# Changing a nanobody's interface with a BrnT family toxin

The target is a BrnT family toxin.

Target sequence: MSHLTFDWDPRKDASNRKKHDVSFNEAKTAFTDEFGRLIADPDHSTDEDRFILLGTSIHSRLLVVCHCVRDGETIRIISARKADKQERKTYEGYRYA

Starting nanobody, numbered sequentially along the chain: EVQLVESGGGLVQPGGSLRLSCVGSGRNVLIFSAGWYRQAPGQEPEFLARIGFLGGASYADSVKGRFTISRDLAKSTVYLQMDYLKPEDTAVYYCNAEVYYEAEDAWGQGTQVTVSS

All structures and effects on binding described here are computed, not measured.

## 1. p.Gly56Asn + p.Val99Leu

In the starting design, the first reference, binder Gly56 grazes target Thr32 and Glu34, and Val99 grazes target Leu38. The mutant is predicted to impair binding. Asn56 hydrogen-bonds to Glu34 and the Thr32 backbone, and Leu99 adds nothing. Binder Phe53, however, loses target Phe6 and its backbone hydrogen bond with target Phe31, which may outweigh the gains.

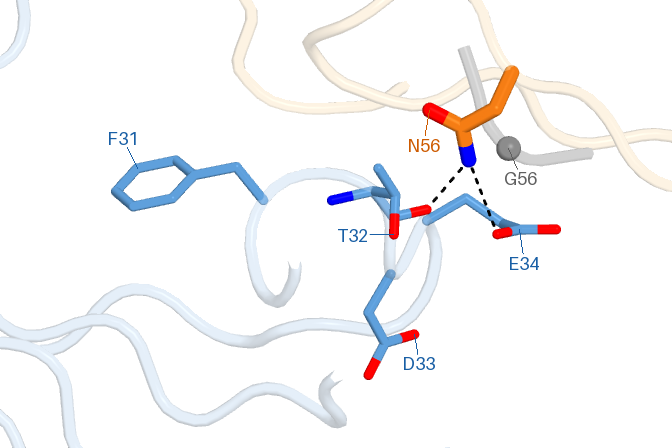
Binder p.Gly56Asn near target Thr32 and Glu34, with the old side chain gray, the new one orange and target residues blue. In every panel, a dashed line is a polar contact in that particular model; the text counts only contacts that most of the models share.

## 2. p.Ile51Ser + p.Gly52His

Binder Ile51 brushes target Glu34, while Gly52 lies lightly against target Phe31 through Glu34. The pair is expected to reduce affinity sharply. No reliable complex emerges. Histidine may crowd the space left by glycine, although serine could also be responsible.

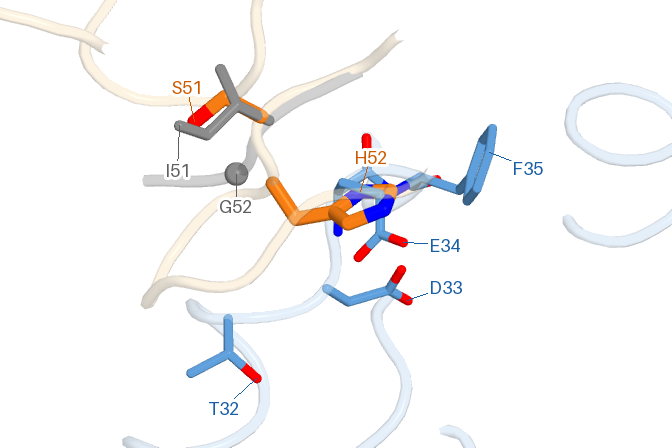
Binder p.Ile51Ser + p.Gly52His, overlaid on the reference pose beside target Thr32 through Phe35.

## 3. p.Glu98Ile + p.Tyr100Glu + p.Tyr101His

In the binder's CDR3, Glu98 forms a salt bridge with target Arg37. Tyr100 contacts target Leu38, Phe51, His67 and Val69, and Tyr101 meets target Asp49 and Phe51. This mutant is predicted to be very damaging, and its placement is uncertain. Removing a salt bridge while putting charge on a largely nonpolar patch is a plausible cause.

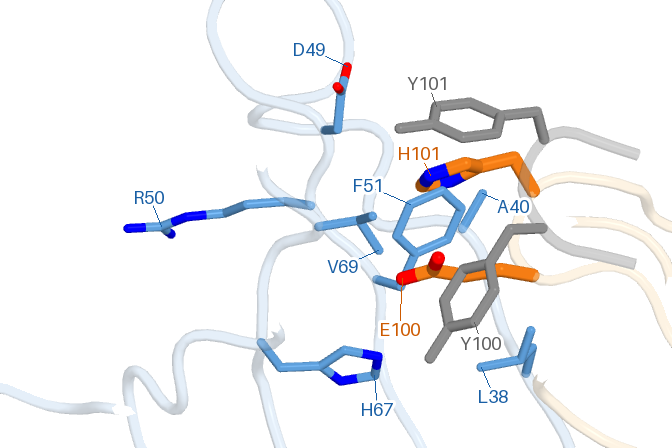
Binder p.Tyr100Glu + p.Tyr101His, overlaid on the reference pose near target Leu38, Asp49, Phe51 and His67.

## 4. p.Gly52Ala + p.Gly56Thr + p.Glu98Gln

Both binder glycines skim target Thr32 and Glu34, while Glu98 pairs with target Arg37 and hydrogen-bonds to the target's Leu38 backbone. The mutant is expected to enhance affinity and becomes the reference.

Ala52 now rests against Thr32 and Glu34, and Thr56 against Thr32. Gln98 gives up the salt bridge but hydrogen-bonds to Arg37 and the backbone of target Gly36 and Leu38. Small side chains probably fill gaps, and an amide can both donate and accept hydrogen bonds, but no change can be credited separately.

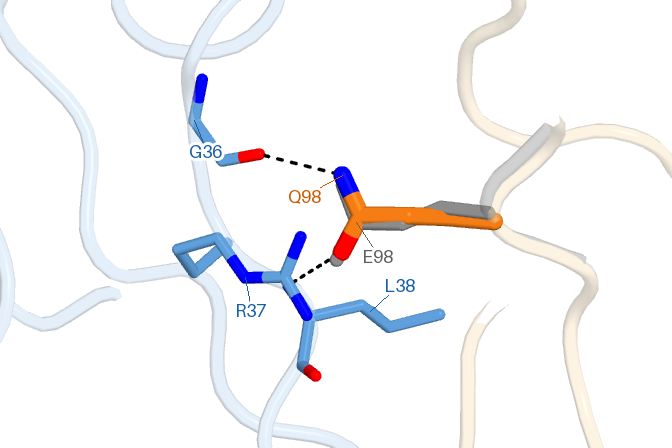
Binder p.Glu98Gln beside target Gly36, Arg37 and Leu38.

## 5. p.Arg50Tyr + p.Phe53Val + p.Gln98Asp

Binder Arg50 hydrogen-bonds to the backbone of target Glu34, Phe53 sits among target Leu4, Phe6, Phe31 and Ile75, and Gln98 engages target Gly36 through Leu38. The combination is predicted to be severely harmful. It yields no dependable pose, perhaps because two polar contacts are disturbed while valine underfills a hydrophobic site.

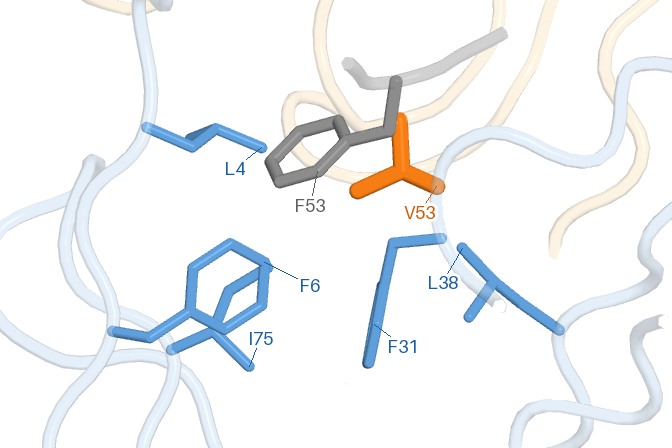
Binder p.Phe53Val among target Leu4, Phe6, Phe31 and Ile75.

## 6. p.Phe53Ile + p.Gln98Trp + p.Tyr101His

Binder Phe53 occupies that hydrophobic site, Gln98 bonds to the target backbone, and Tyr101 meets target Asp49 and Phe51. Together the changes are expected to hurt badly.

His101 preserves the tyrosine's contacts, but Ile53 loses target Phe6 and Ile75. Trp98 reaches target Tyr94 at the expense of the backbone bonds, and binder Asp105 loses its salt bridge with target Arg37. The new contacts apparently cannot repay these losses.

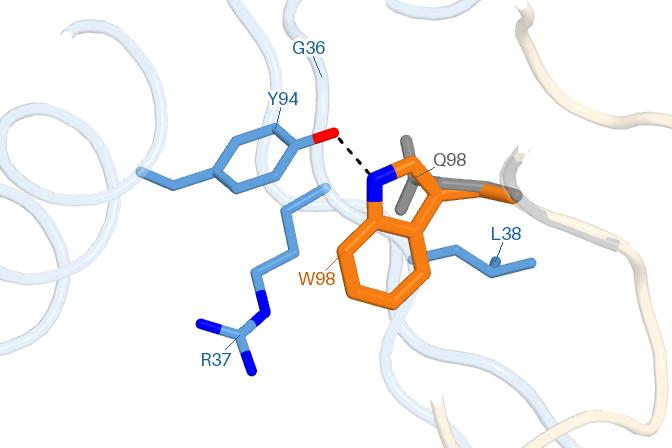
Binder p.Gln98Trp with target Gly36, Arg37, Leu38 and Tyr94.

## 7. p.Phe32Met + p.Ser58Ala

Binder Phe32, in CDR1, touches target Phe31, Leu38 and Leu53, and Ser58, in CDR2, hydrogen-bonds to target Glu34. The pair is predicted to improve binding, so both changes enter the reference.

Met32 keeps the two leucines but not Phe31. Ala58 lies against Glu34 and target Phe35, and the backbone of binder Ala57 gains a hydrogen bond to Glu34. Flexible methionine may fit better, or alanine may let CDR2 settle closer.

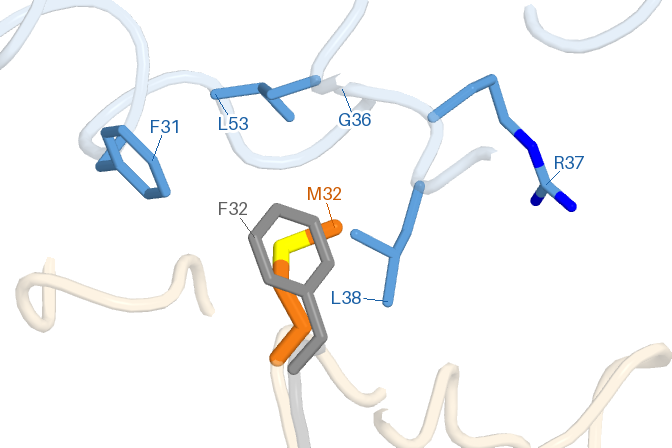
Binder p.Phe32Met near target Phe31, Leu38 and Leu53.

## 8. p.Arg50His + p.Thr56Glu + p.Tyr100Phe

Binder Arg50 and Thr56 hydrogen-bond to the target backbone at Glu34 and Thr32, respectively, and Tyr100 hydrogen-bonds to target His67. The mutant is predicted to impair binding greatly, leaving no trustworthy arrangement. All these bonds are put at risk, and Glu56 may also be repelled by the acidic target loop.

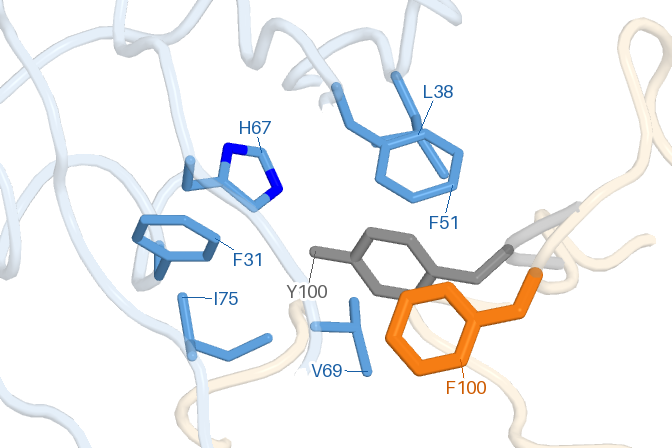
Binder p.Tyr100Phe, overlaid on the reference pose near target Leu38, Phe51, His67 and Val69.

## 9. p.Phe53Met + p.Tyr100Gly + p.Tyr101Gly

Binder Phe53 nestles by target Phe31, and both tyrosines lean on target Phe51. These changes are expected to reduce affinity drastically. The complex cannot be modelled reliably, probably because the glycines remove much contact surface and loosen CDR3. Methionine's own effect is unresolved.

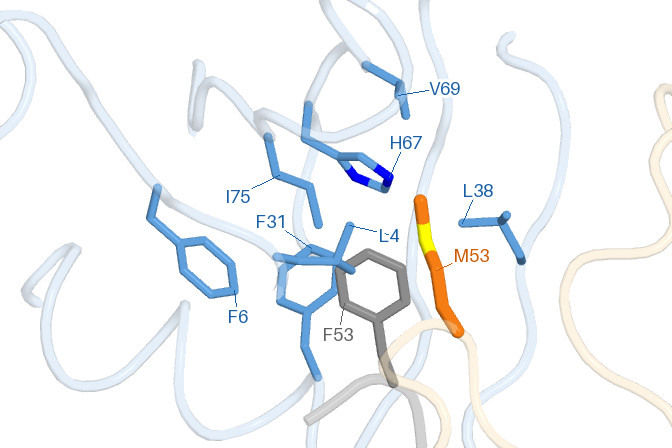
Binder p.Phe53Met near target Leu4, Phe6, Phe31 and Ile75.

## 10. p.Arg50Tyr

Binder Arg50 lies along target Glu34 and Phe35, bonding to the Glu34 backbone, with the like charge of target Arg37 nearby. Tyrosine is predicted to be highly damaging, and no credible pose remains. A rigid ring presumably cannot follow arginine's path to the backbone. This change alone could account for the result of mutant 5.

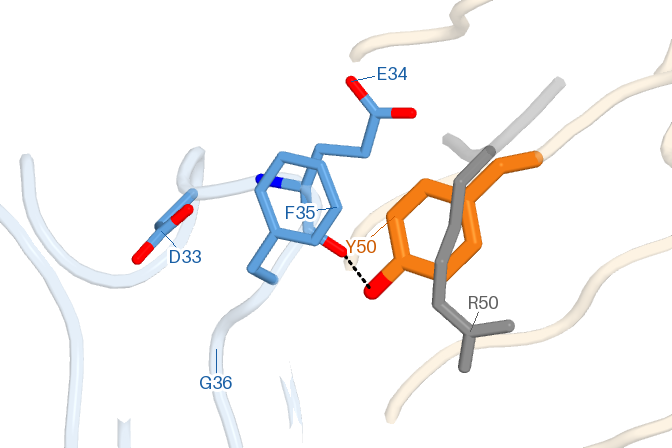
Binder p.Arg50Tyr beside target Asp33 through Gly36.

## 11. p.Met32Leu + p.Leu54Ile

Binder Met32 touches target Leu38 and Leu53. Binder Leu54 contacts target Phe6, Lys28, Phe31 and Thr32, with a backbone hydrogen bond to Phe31. The pair is expected to hurt considerably.

Leu32 trades target Leu53 for Phe31. Ile54 loses Phe6, Lys28 and the backbone bond, and binder Phe53 slips off Phe6 and Phe31. Isoleucine's branch near the backbone may distort CDR2, though its effect is not isolated.

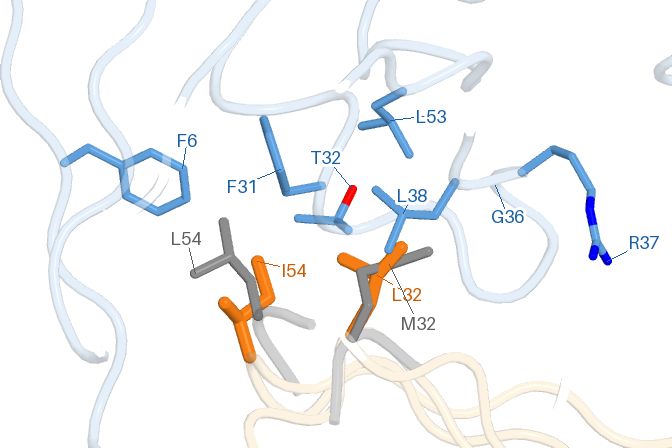
Binder p.Met32Leu + p.Leu54Ile with target Phe6, Phe31, Thr32, Leu38 and Leu53.

## 12. p.Met32Leu + p.Ala52Asn + p.Tyr100Met

Binder Met32 and Tyr100 both touch target Leu38, while Ala52 fits against target Thr32 and Glu34. The mutant is predicted to be very harmful, with no well-defined binding mode. Asparagine may be too large for position 52, and methionine lacks tyrosine's ring and hydroxyl.

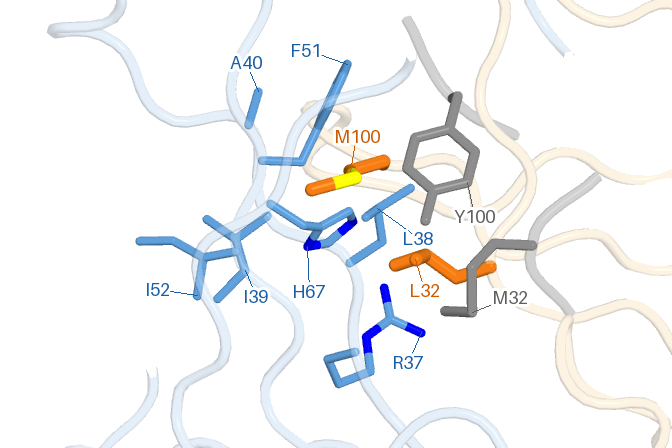
Binder p.Met32Leu + p.Tyr100Met, overlaid on the reference pose near target Leu38, Phe51 and His67.

## 13. p.Arg50Lys

Binder Arg50 donates a hydrogen bond to the backbone of target Glu34. Lysine is expected to reduce affinity. It still touches Glu34 and target Phe35 but lacks that bond, while binder Ala57 loses its bond to Glu34 and Phe47 loses Phe35. Positive charge alone seems insufficient.

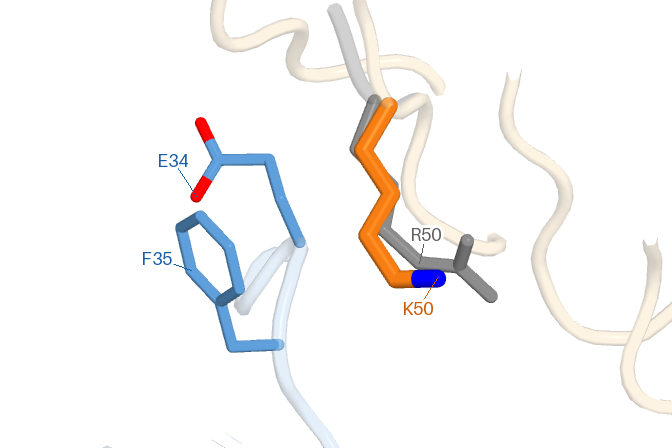
Binder p.Arg50Lys beside target Glu34 and Phe35.

## 14. p.Phe53Ile + p.Tyr100Thr + p.Tyr101Val

Binder Phe53 covers the site around target Phe31, and the tyrosines cover the area around target Phe51. The mutant is predicted to impair binding severely and cannot be placed with confidence. Smaller, branched side chains probably leave both surfaces poorly filled.

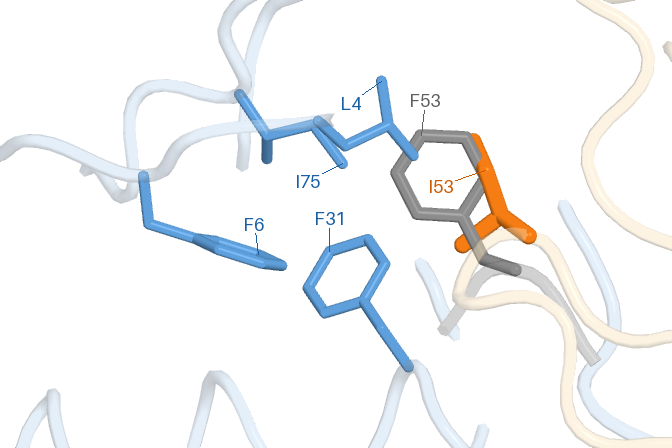
Binder p.Phe53Ile among target Leu4, Phe6, Phe31 and Ile75.

## 15. p.Phe53Leu

Binder Phe53 contacts target Leu4, Phe6, Phe31 and Ile75, and shares a backbone hydrogen bond with Phe31. Leucine is predicted to be helpful and is carried into the reference.

It retains Leu4, Phe31 and Ile75 but loses Phe6 and the backbone bond, so the contacts do not explain the gain. Leucine may simply fit with less strain.

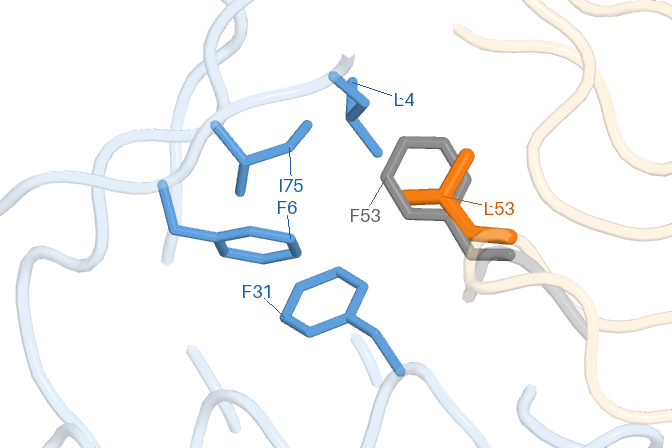
Binder p.Phe53Leu among target Leu4, Phe6, Phe31 and Ile75.

## 16. p.Tyr100Asp

Binder Tyr100 lies against target Leu38, Phe51 and Val69 and hydrogen-bonds to target His67. Aspartate is expected to hurt greatly, and no convincing complex forms. A short, charged side chain probably neither covers this patch nor offsets the cost of shedding its water.

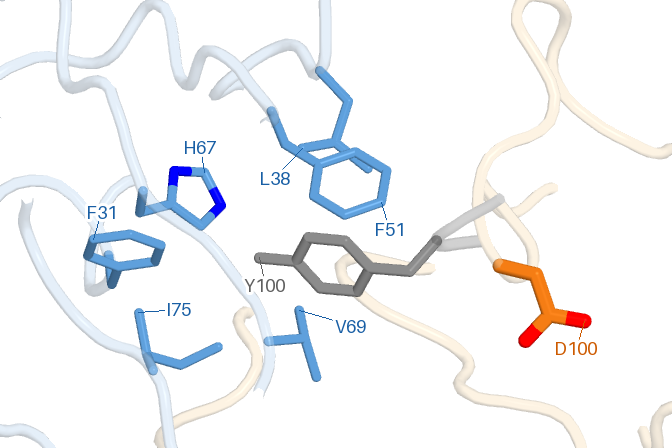
Binder p.Tyr100Asp, overlaid on the reference pose near target Leu38, Phe51, His67 and Val69.

## 17. p.Arg50Gln

Binder Arg50 touches target Glu34 and Phe35 and bonds to the Glu34 backbone. Glutamine is predicted to be harmless, performing about equally, and the reference keeps arginine. Gln50 preserves these contacts without carrying a like charge near target Arg37. Set beside lysine, this suggests that the hydrogen bond matters more than charge.

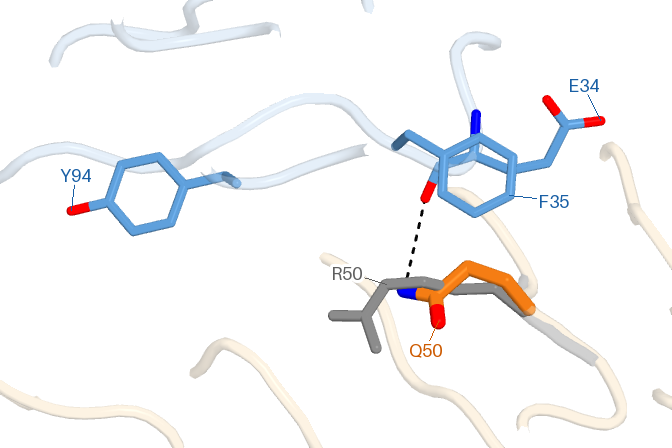
Binder p.Arg50Gln with target Glu34, Phe35 and Tyr94.

## 18. p.Arg50Ile + p.Thr56Asn

Binder Arg50 and Thr56 bond to the target backbone at Glu34 and Thr32. The pair is predicted to be harmful. Both new side chains still touch the target, but both backbone bonds disappear, as does the contact of binder Phe47 with target Phe35. Touching this loop seems a poor substitute for hydrogen bonding to it.

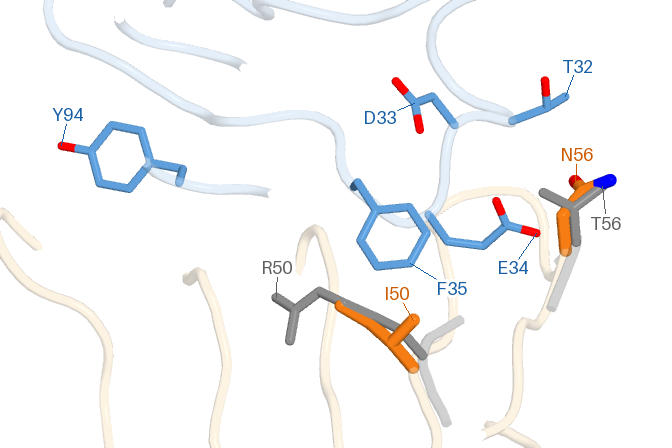
Binder p.Arg50Ile + p.Thr56Asn near target Thr32 through Phe35 and Tyr94.

## 19. p.Ser33His + p.Leu53Tyr + p.Tyr101Trp

Binder Ser33 grazes target Glu34 and Gly36, binder Leu53 meets target Leu4, Phe31 and Ile75, and Tyr101 touches target Phe51. The mutant is expected to reduce affinity steeply, and its pose is unresolved. Every change adds bulk, so crowding is a likely cause.

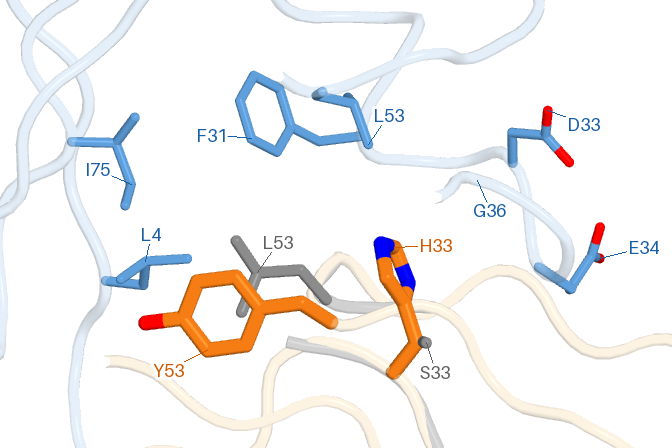
Binder p.Ser33His + p.Leu53Tyr, overlaid on the reference pose near target Leu4, Phe31, Glu34, Gly36 and Ile75.

## What the target wants from a binder

The best design is mutant 15, carrying p.Phe32Met + p.Gly52Ala + p.Phe53Leu + p.Gly56Thr + p.Ser58Ala + p.Glu98Gln. It is predicted to bind far better than the start, with a confidently modelled interface.

Final sequence: EVQLVESGGGLVQPGGSLRLSCVGSGRNVLIMSAGWYRQAPGQEPEFLARIALLGTAAYADSVKGRFTISRDLAKSTVYLQMDYLKPEDTAVYYCNAQVYYEAEDAWGQGTQVTVSS

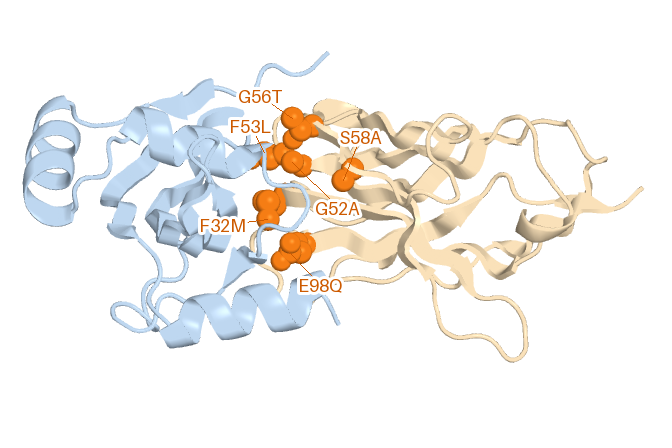
The final complex, with the target pale blue, the binder pale orange and side chains that differ from the start as orange spheres.

The predictions favor well-fitted nonpolar side chains on the target's hydrophobic surfaces. Binder Leu53 and Leu54 flank target Phe31, Met32 meets target Leu38 and Leu53, and Tyr100 covers target Leu38, Phe51 and Val69 while bonding to His67. Binder Tyr101 adds contact with Phe51.

They also favor hydrogen bonds to the target backbone, from arginine or glutamine at binder position 50, threonine at 56 and glutamine at 98. Small alanines suit binder positions 52 and 58, and Asp105 supplies a salt bridge to target Arg37. Of the adopted changes, only Leu53 is tested alone.

The clearest things to avoid in the binder are tyrosine or lysine at 50 and aspartate at 100. Combined changes also argue, less directly, against bulk at 52, isoleucine or valine at 53, isoleucine at 54, and stripping the rings from 100 and 101.